The target was a galectin-9-like protein from Laurasiatheria.

Target sequence: MAQASYTNPVVSITGIIQGGLQVGHKITITGTVRPSGGNRFAVNFQTGYNDNDIAFHFNPRFEEGGYVVCNTKQKGSWGPEERMIQFPFQRGSSFELCFHVKSSEFKVTVNGKPFMEYAHRVPFNPVDTICITGIVKLSSIKFQI

Starting antibody Fv, numbered sequentially along each chain: VH: QVQLVQSGAEVKKPGSSVKVSCKASGGIVSSLVISWVRQAPGQGLEWMGWILSLYGKTNYAQKFQGRVIITADESSNTAYMELNSLKSEDTAVYYCAKAVVDRIGGIVFFPDYRFDIWGQGTMVTVSS VL: DIVLTQTPLSLPVSLGDQASISCRSSQSLLSLTGDNLLHWYLQKPGQSPKLLIYKASNRFSGVPDRFSGSGSGTDFTLKISRVEAEDLGVYFCSQVSNLLTVTFGAGTKLELK

The two are predicted to dock like this:
Amino acid sequence: MAQASYTNPVVSITGIIQGGLQVGHKITITGTVRPSGGNRFAVNFQTGYNDNDIAFHFNPRFEEGGYVVCNTKQKGSWGPEERMIQFPFQRGSSFELCFHVKSSEFKVTVNGKPFMEYAHRVPFNPVDTICITGIVKLSSIKFQI
Amino acid sequence: QVQLVQSGAEVKKPGSSVKVSCKASGGIVSSLVISWVRQAPGQGLEWMGWILSLYGKTNYAQKFQGRVIITADESSNTAYMELNSLKSEDTAVYYCAKAVVDRIGGIVFFPDYRFDIWGQGTMVTVSS
Amino acid sequence: DIVLTQTPLSLPVSLGDQASISCRSSQSLLSLTGDNLLHWYLQKPGQSPKLLIYKASNRFSGVPDRFSGSGSGTDFTLKISRVEAEDLGVYFCSQVSNLLTVTFGAGTKLELK
């Protein structure tokens, strides 16, 4: 599996979550997909500041008509991909992306509508970092319990 | 209104350790992001690491990994930087500095890492 | 591993001159919010560094309007319209990496003559 590199890197946005992720946490990201400068963006729920341990990698790809890849990385190794062919993002358009932490899964909504669920492959309570990168311009991040 | 006041100058031998203190006032040290920055005589600024102790988090520059330990003590409202296995090239003024952060609920964002408050500096001399 | 290159390393001036200091980054410093994450500090002789300009162009509280910052992406400039004696010292630019680490430029010494 080849991973495309994006060509116009932009400084990522990193947040540190007090006490780690917990059931009931809701993270809402509002932004705009840039019209150019690459084909992908990602939201990582991870442990630490590097990308070795990612509980939930949420990766929209503006390739082949658009699809979203979701995965988990443990000690530098990716697990099997989950792909969503329904693609709710559009270049140049704004979006609202919300992650709800539930006991069995992450529930993801896009623009107020249910999009997908990602079953926990690893414990989520060690997740202390959210990292956003790629072809987006962020407007806001909101955190609710 | 935050102020940072550092401990006094120290003279150390190679191979020993130094622990510099940074006492906060006008704010609670555990809620601040405190960085340590050093400056060798006649040289530029070199970032060493930061602590956000309320969240149990530290980050260190790769150059200092394994030699630096940054801590905070809430009861004394003081941050500390300990540098081990000292060498003559560790002779420098050591500063603590407060980073500006954004808080969104229980998430702390480091939007730009500007240092708005600095301690007065602590001279550490390593000589045989 | 972002490198900041400041030029010149020494800038002799007369009082009242304009001064211009450059900071060039090996990678873009544009953040996902649209801000350029490049800051300027002044260290006067015998003092701690003090924040001067943040996010490329914003003057910190108490900084005179003769100081201005500009630039985007990889190329940034600090200008002083009329140098005063209190402006003498060493100017540093800084940036943050994606791993939440900080680097500084080597510094530019603003000095008389």
């Amino acid at each position: 599996m080849a991973q495309a590199s994006y060509t116009n890197p932009v400084v990522s946005i990193t947040g540190i979550i007090q006490g780690g992720l917990q059931v009931g946490h809701k993270i809402t990201i509002t932004g705009t997909v840039r019209p150019s400068g690459g084909n992908r963006f990602a939201v990582n729920f991870q442990t630490g500041y590097n990308d070795n341990d990612i509980a939930f990698h949420f990766n929209p790809r503006f390739e082949e008509g658009g699809y979203v890849v979701c995965n988990t990385k443990q000690k530098g190794s990716w697990g099997p991909e989950e792909r969503m062919i329904q693609f709710p993002f559009q270049r140049g358009s704004s979006f609202e992306l919300c992650f709800h932490v539930k006991s069995s899964e992450f529930k993801v909504t896009v623009n107020g509508k249910p999009f997908m669920e990602y079953a926990h492959r690893v414990p989520f309570n060690p997740v202390d970092t959210i990292c956003i990168t790629g072809i987006v311009k962020l407007s806001s991040i909101k955190f609710q319990i | 209104q935050v102020q940072l006041v550092q401990s006094g100058a120290e003279v150390k031998k190679p191979g020993s350790s130094v622990k510099v203190s940074c006492k906060a006032s006008g704010g609670i040290v555990s809620s601040l992001v405190i960085s340590w920055v050093r400056q060798a005589p006649g040289q530029g600024l070199e970032w060493m690491g930061w602590i956000l102790s309320l969240y149990g988090k530290t980050n260190y520059a790769q150059k200092f990994q394994g030699r630096v330990i940054i801590t905070a003590d809430e009861s004394s409202n003081t941050a500390y930087m300990e540098l081990n296995s000292l060498k003559s090239e560790d002779t420098a003024v050591y500063y603590c500095a407060k980073a500006v952060v954004d808080r969104i609920g229980g998430i702390v964002f480091f939007p730009d890492y500007r240092f708005d408050i600095w301690g007065q500096g602590t001279m550490v001399t390593v000589s045989s | 591993d972002i490198v900041l290159t400041q030029t010149p390393l020494s800038l002799p001036v007369s009082l009242g001159d304009q001064a211009s200091i450059s900071c060039r980054s090996s990678q873009s410093l544009l953040s996902l919010t649209g801000d350029n994450l490049l800051h300027w500090y002044l260290q006067k002789p015998g003092q701690s560094p003090k924040l001067l300009i943040y996010k490329a162009s914003n003057r910190f509280s108490g900084v005179p309007d003769r100081f201005s910052g500009s630039g985007s992406g990889t190329d940034f400039t600090l200008k002083i319209s009329r140098v005063e004696a209190e402006d003498l010292g060493v100017y540093f630019c800084s940036q943050v990496s994606n791993l939440l680490t900080v680097t500084f430029g080597a510094g530019t010494k603003l000095e008389l003559k």

All structures and binding changes described here were computed predictions, not measurements.

In the first trial, VL T33S left predicted affinity essentially flat. Both threonine and serine in this CDR-L1 position only grazed the target's I13, K137 and L138 (residues without a VH or VL label are the target's). The lost methyl group apparently mattered little, although some neighboring hydrogen bonds dropped away. The starting sequence remained the working design.

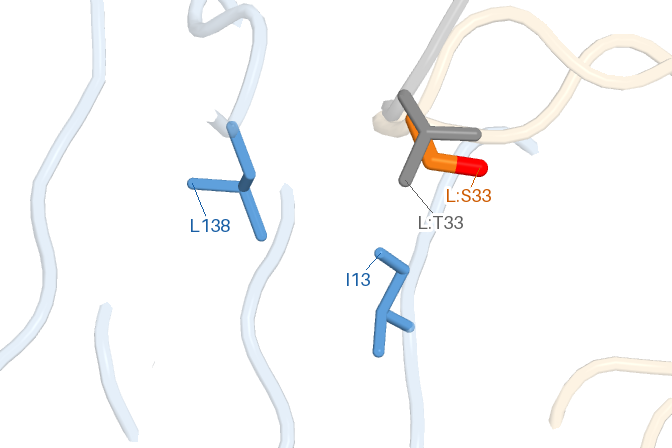
VL T33S near I13 and L138, with the old side chain gray, the new one orange and target residues blue. The close-ups each come from a single predicted structure, whose polar contacts are dashed; a bond that most other predictions lack is treated as absent in the text.

Predicted binding with VL L100Y worsened. The CDR-L3 leucine had packed against T14 and Y49. Tyrosine kept T14 and hydrogen-bonded to its backbone, but left Y49, and VH T58 lost its hydrogen bond to Y49 too. The larger ring probably fitted poorly where the two chains met the target, so leucine stayed.

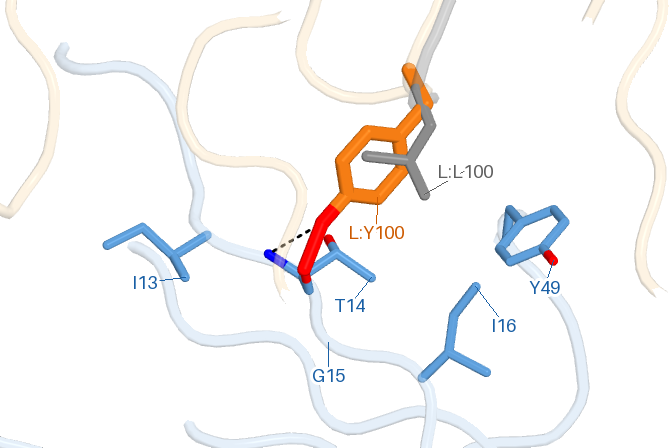
VL L100Y with I13, T14, G15, I16 and Y49.

Modelled binding after VH Y55F appeared about unchanged. Phenylalanine lay against I16, I17 and Q18 just as the CDR-H2 tyrosine had, suggesting that the ring made the contact and the hydroxyl was dispensable. The substitution was not carried forward.

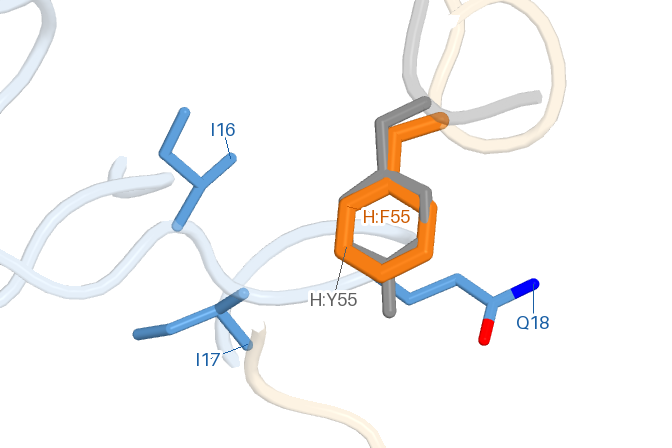
VH Y55F beside I16, I17 and Q18.

With VH L54G, predicted binding stayed roughly put. This CDR-H2 position merely brushed Q18 before and after, so removing the whole side chain sacrificed little contact. The working design kept its leucine.

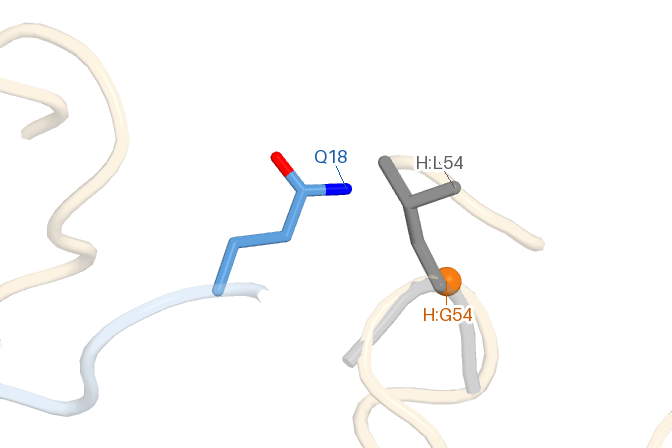
VH L54G near Q18.

Had VL L32F been adopted, the target would have been held more weakly, according to the prediction. This CDR-L1 leucine nestled among V10, S12, I13, I132 and L138, while its backbone hydrogen-bonded to those of V11 and L138. Phenylalanine found other contacts, including T133, G134 and R34, but both of those backbone bonds disappeared, as did the bond from VL L30 to V11. The ring was probably too bulky to let the loop sit close.

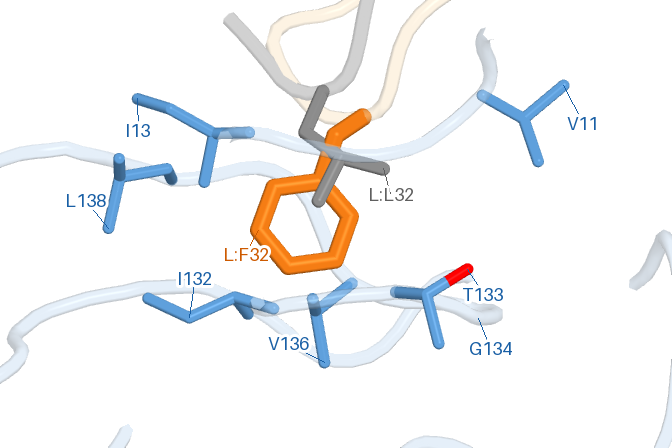
VL L32F among V11, I13, I132, T133, G134, V136 and L138.

The next trial combined VH I104D and VL L99D, and predicted affinity rose. In CDR-H3, the isoleucine had packed on I141 and K142. Aspartate kept K142 and added a hydrogen bond to the backbone of F143, and its negative charge plausibly suited the neighboring lysine. In CDR-L3, the other aspartate gave up leucine's packing on N50 and only skimmed Y49. Neither substitution was tested alone, so the credit could not be divided. Both entered the working design.

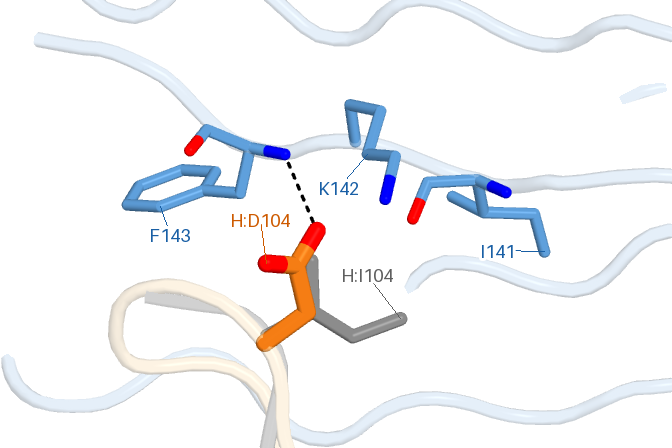
VH I104D beside I141, K142 and F143.

Predicted binding with VH Y55H and VH G105Y together worsened. Histidine left I16 and I17, packing on Q18 and G19 and hydrogen-bonding to the G19 backbone. The new CDR-H3 tyrosine reached I141, where glycine had only brushed F143. On either side of it, VH D104 lost its hydrogen bond to F143 and VH G106 its bond to Q18. Replacing a flexible glycine may have distorted the loop, though the histidine could also have been responsible. The pair was dropped.

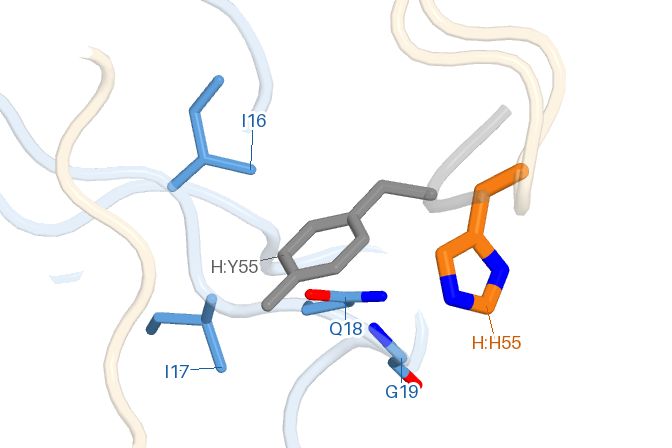
VH Y55H with I16, I17, Q18 and G19.

After VH I107T and VL S31R, modelled binding was sharply reduced. The CDR-H3 isoleucine had packed against G15, I17 and F143. Threonine retained only F143 of these, adding a backbone bond to Q18, while the CDR-L1 arginine, like serine before it, made only glancing contact. The binder shifted on the target, and VH W50 and VH Y55 came off I16. A smaller, polar residue on a hydrophobic patch was a plausible cause, but the arginine could not be excluded. Neither was kept.

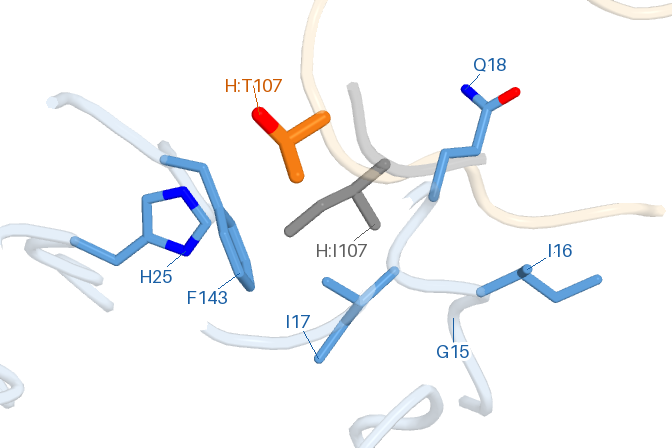
VH I107T with G15, I16, I17, Q18, H25 and F143.

When VH G105H was paired with VL L30P, predicted binding went far down. The leucine had packed on V10 and formed a backbone hydrogen bond with V11. Proline, which has no amide hydrogen to donate and restricts backbone shape, made no lasting contact. Nor did the histidine, and the binder moved, pulling VH D104 from K142 and F143. Either substitution could have disturbed its loop, and both were discarded.

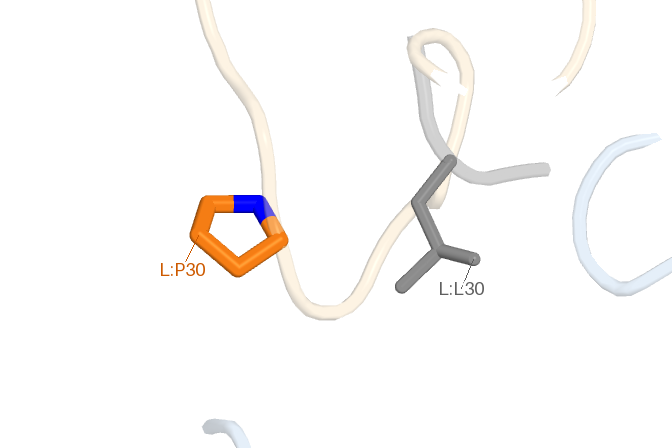
VL L30P, with the old binder overlaid on the new pose and no target residue close enough to draw.

With VL S31Y, the target was expected to be held about equally tightly. Tyrosine packed on V11, which serine had only grazed, while CDR-H3 traded some contacts for others. There was evidently room for a large ring at this position but no clear benefit, and serine stayed.

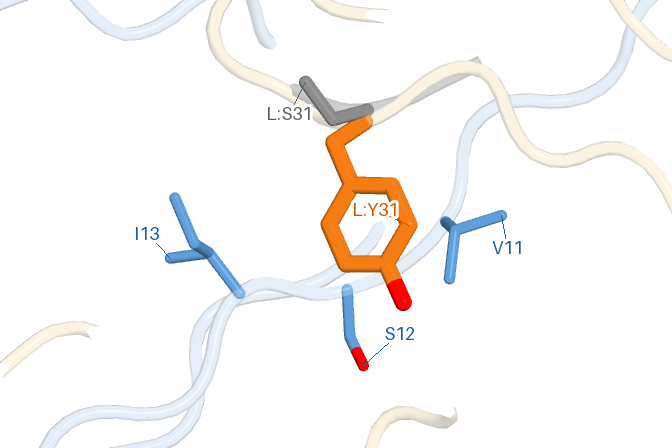
VL S31Y beside V11, S12 and I13.

For VH F109M, predicted affinity fell. The CDR-H3 phenylalanine had rested on G15 and I141. Methionine left both for I16, where it packed and made a backbone bond, and VH I107 also lost G15. A flat, rigid ring probably covered the surface over the target's glycine better than a flexible chain could, so phenylalanine was retained.

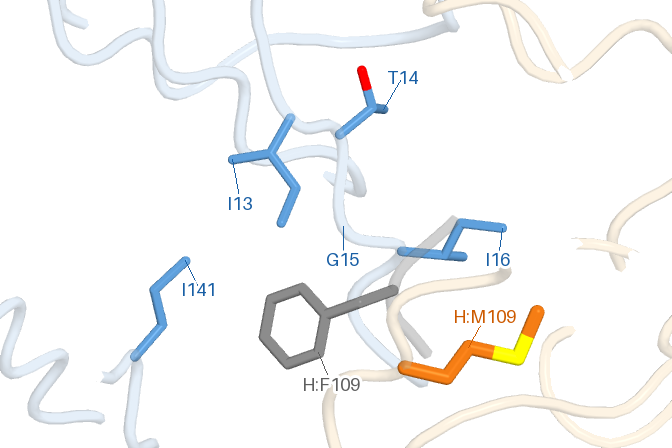
VH F109M with I13, T14, G15, I16 and I141.

Predicted binding with VH G106L and VH P111D, both in CDR-H3, improved. Leucine preserved glycine's backbone bond with Q18 and added packing on F143, a natural partner for a hydrophobic side chain. Aspartate packed on I13, which proline had scarcely reached. Since a charged group offers isoleucine little, any benefit there may have come from freeing the backbone. Nearby, VH L52 settled on I16 and Q18 as VH Y55 slid toward G19. The pair joined the working design, their separate contributions unresolved.

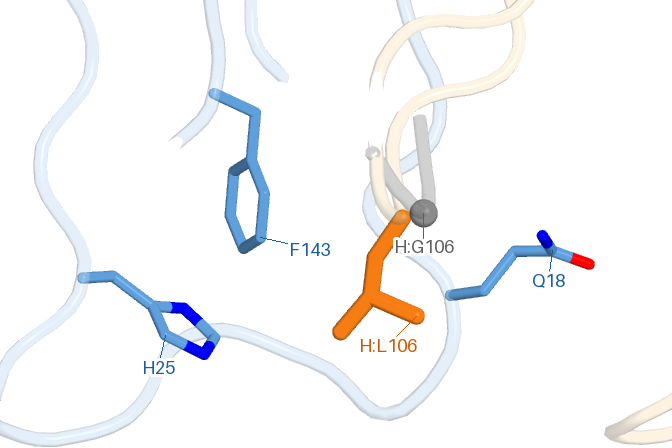
VH G106L beside Q18, H25 and F143.

Modelled binding after VL L32S appeared little changed. Serine lost most of leucine's packing, but kept the backbone bonds with V11 and L138 and added a hydrogen bond to the backbone of I132. Set beside the phenylalanine trial, this suggested that a close backbone approach mattered more here than hydrophobic bulk. The working design kept leucine.

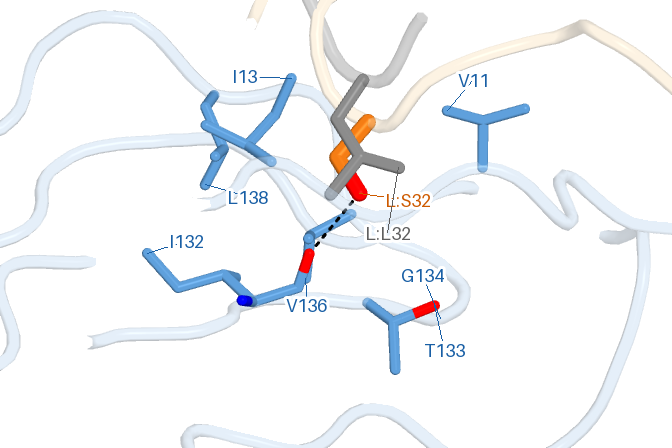
VL L32S among V11, I13, I132, T133, G134, V136 and L138.

What happened with VH D112G was that predicted binding went up. Neither residue at this CDR-H3 position touched the target consistently, so the contacts did not explain the gain. Added flexibility, or removal of a negative charge beside VH D111, might have helped. The glycine was carried forward.

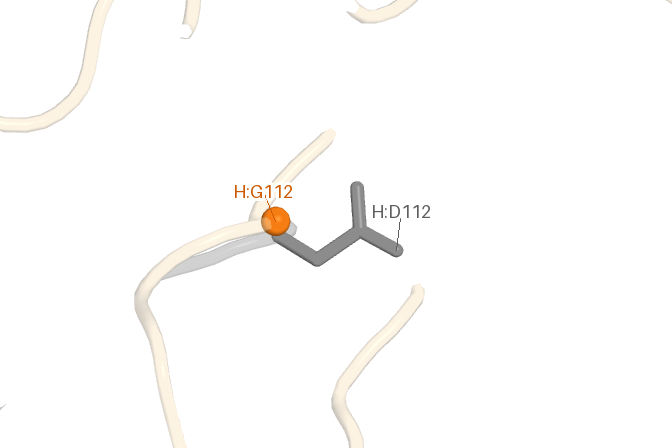
VH D112G, with no target residue close enough to draw.

Had VH V108D been adopted, the predicted hold on the target would have been much weaker. The backbone bond with I16 survived, but valine's packing on Q18 was lost, and VH L52 came away from I16 and Q18. Valine favors an extended backbone, whereas aspartate favors it less and is costly to shield from water, which may explain its poor showing in the middle of CDR-H3. Valine stayed.

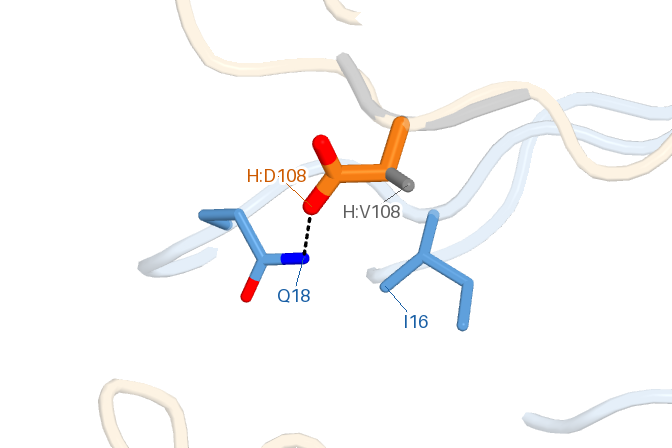
VH V108D beside I16 and Q18.

With VH N59D and VL G34L, predicted affinity dropped. The CDR-H2 aspartate packed on Y49 as asparagine had, and the CDR-L1 leucine packed on K137, which glycine had only approached. These direct contacts did not account for the loss. The added charge or a stiffer loop could have been responsible, and neither substitution was kept.

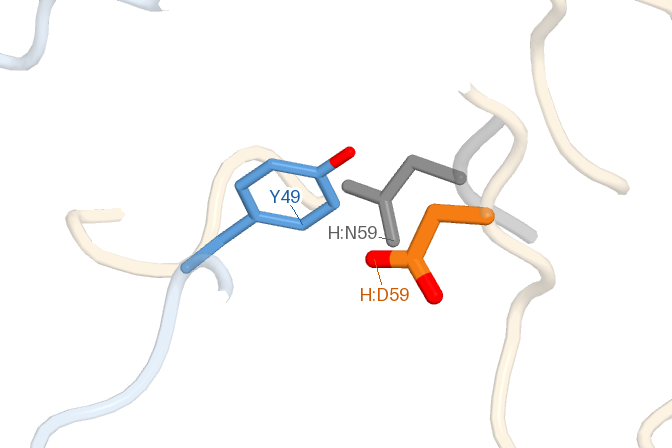
VH N59D beside Y49.

Predicted binding with VH W50I and VH D111H worsened greatly. The CDR-H2 tryptophan had spanned I16 and Y49, and isoleucine kept steady contact with neither. Histidine still packed on I13, as aspartate had. Loss of the broad ring was the likelier cause, although the pairing prevented a firm assignment. Both were rejected.

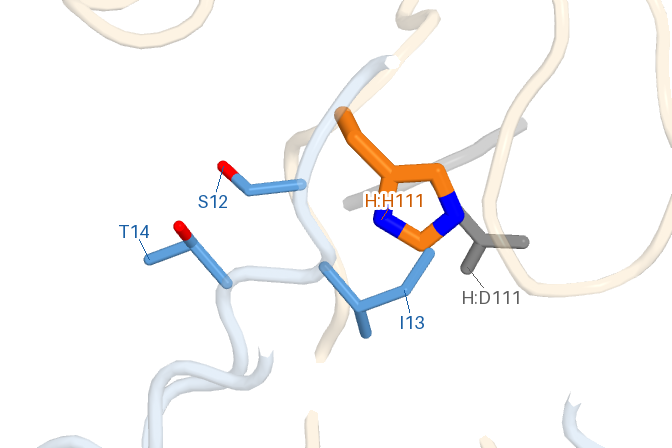
VH D111H with S12, I13 and T14.

The best design therefore carried VH I104D, VH G106L, VH P111D, VH D112G and VL L99D. Its predicted binding was far better than that of the starting design, and its interface was modelled with confidence.

Final sequence: VH: QVQLVQSGAEVKKPGSSVKVSCKASGGIVSSLVISWVRQAPGQGLEWMGWILSLYGKTNYAQKFQGRVIITADESSNTAYMELNSLKSEDTAVYYCAKAVVDRDGLIVFFDGYRFDIWGQGTMVTVSS VL: DIVLTQTPLSLPVSLGDQASISCRSSQSLLSLTGDNLLHWYLQKPGQSPKLLIYKASNRFSGVPDRFSGSGSGTDFTLKISRVEAEDLGVYFCSQVSNDLTVTFGAGTKLELK

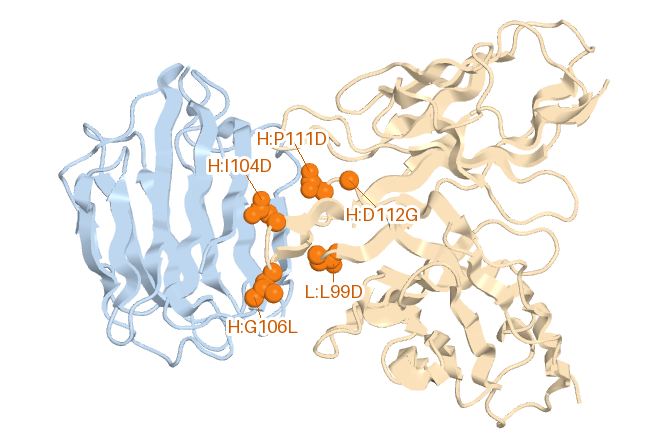
The final complex, with the target pale blue, the binder pale orange and side chains that differ from the start shown as orange spheres.

Overall, the predictions favored a binder that followed the target's backbone from V11 to Q18. CDR-H3 made backbone hydrogen bonds to T14, I16 and Q18, and CDR-L1 to V11 and L138. Around these bonds, the preferred side chains were hydrophobic: valine at VH 108, an aromatic ring at VH 109 over G15 and I141, and leucine at VL 100 against T14 and Y49. VL 32 accepted leucine or serine, and VH 55 tyrosine or phenylalanine. Paired trials gave less direct support for tryptophan at VH 50 and for aliphatic residues at VH 106 and VH 107 against F143. In the final model, charge was matched by VH D104 with K142 and VH K57 with D128, and glycine was favored over aspartate at VH 112, away from the target.

The predictions argued against aromatic bulk at VL 32 or VL 100, aspartate at VH 108 and methionine at VH 109. With less certainty, they also discouraged proline at VL 30, threonine at VH 107 and large residues in place of the glycines at VH 105 and VL 34.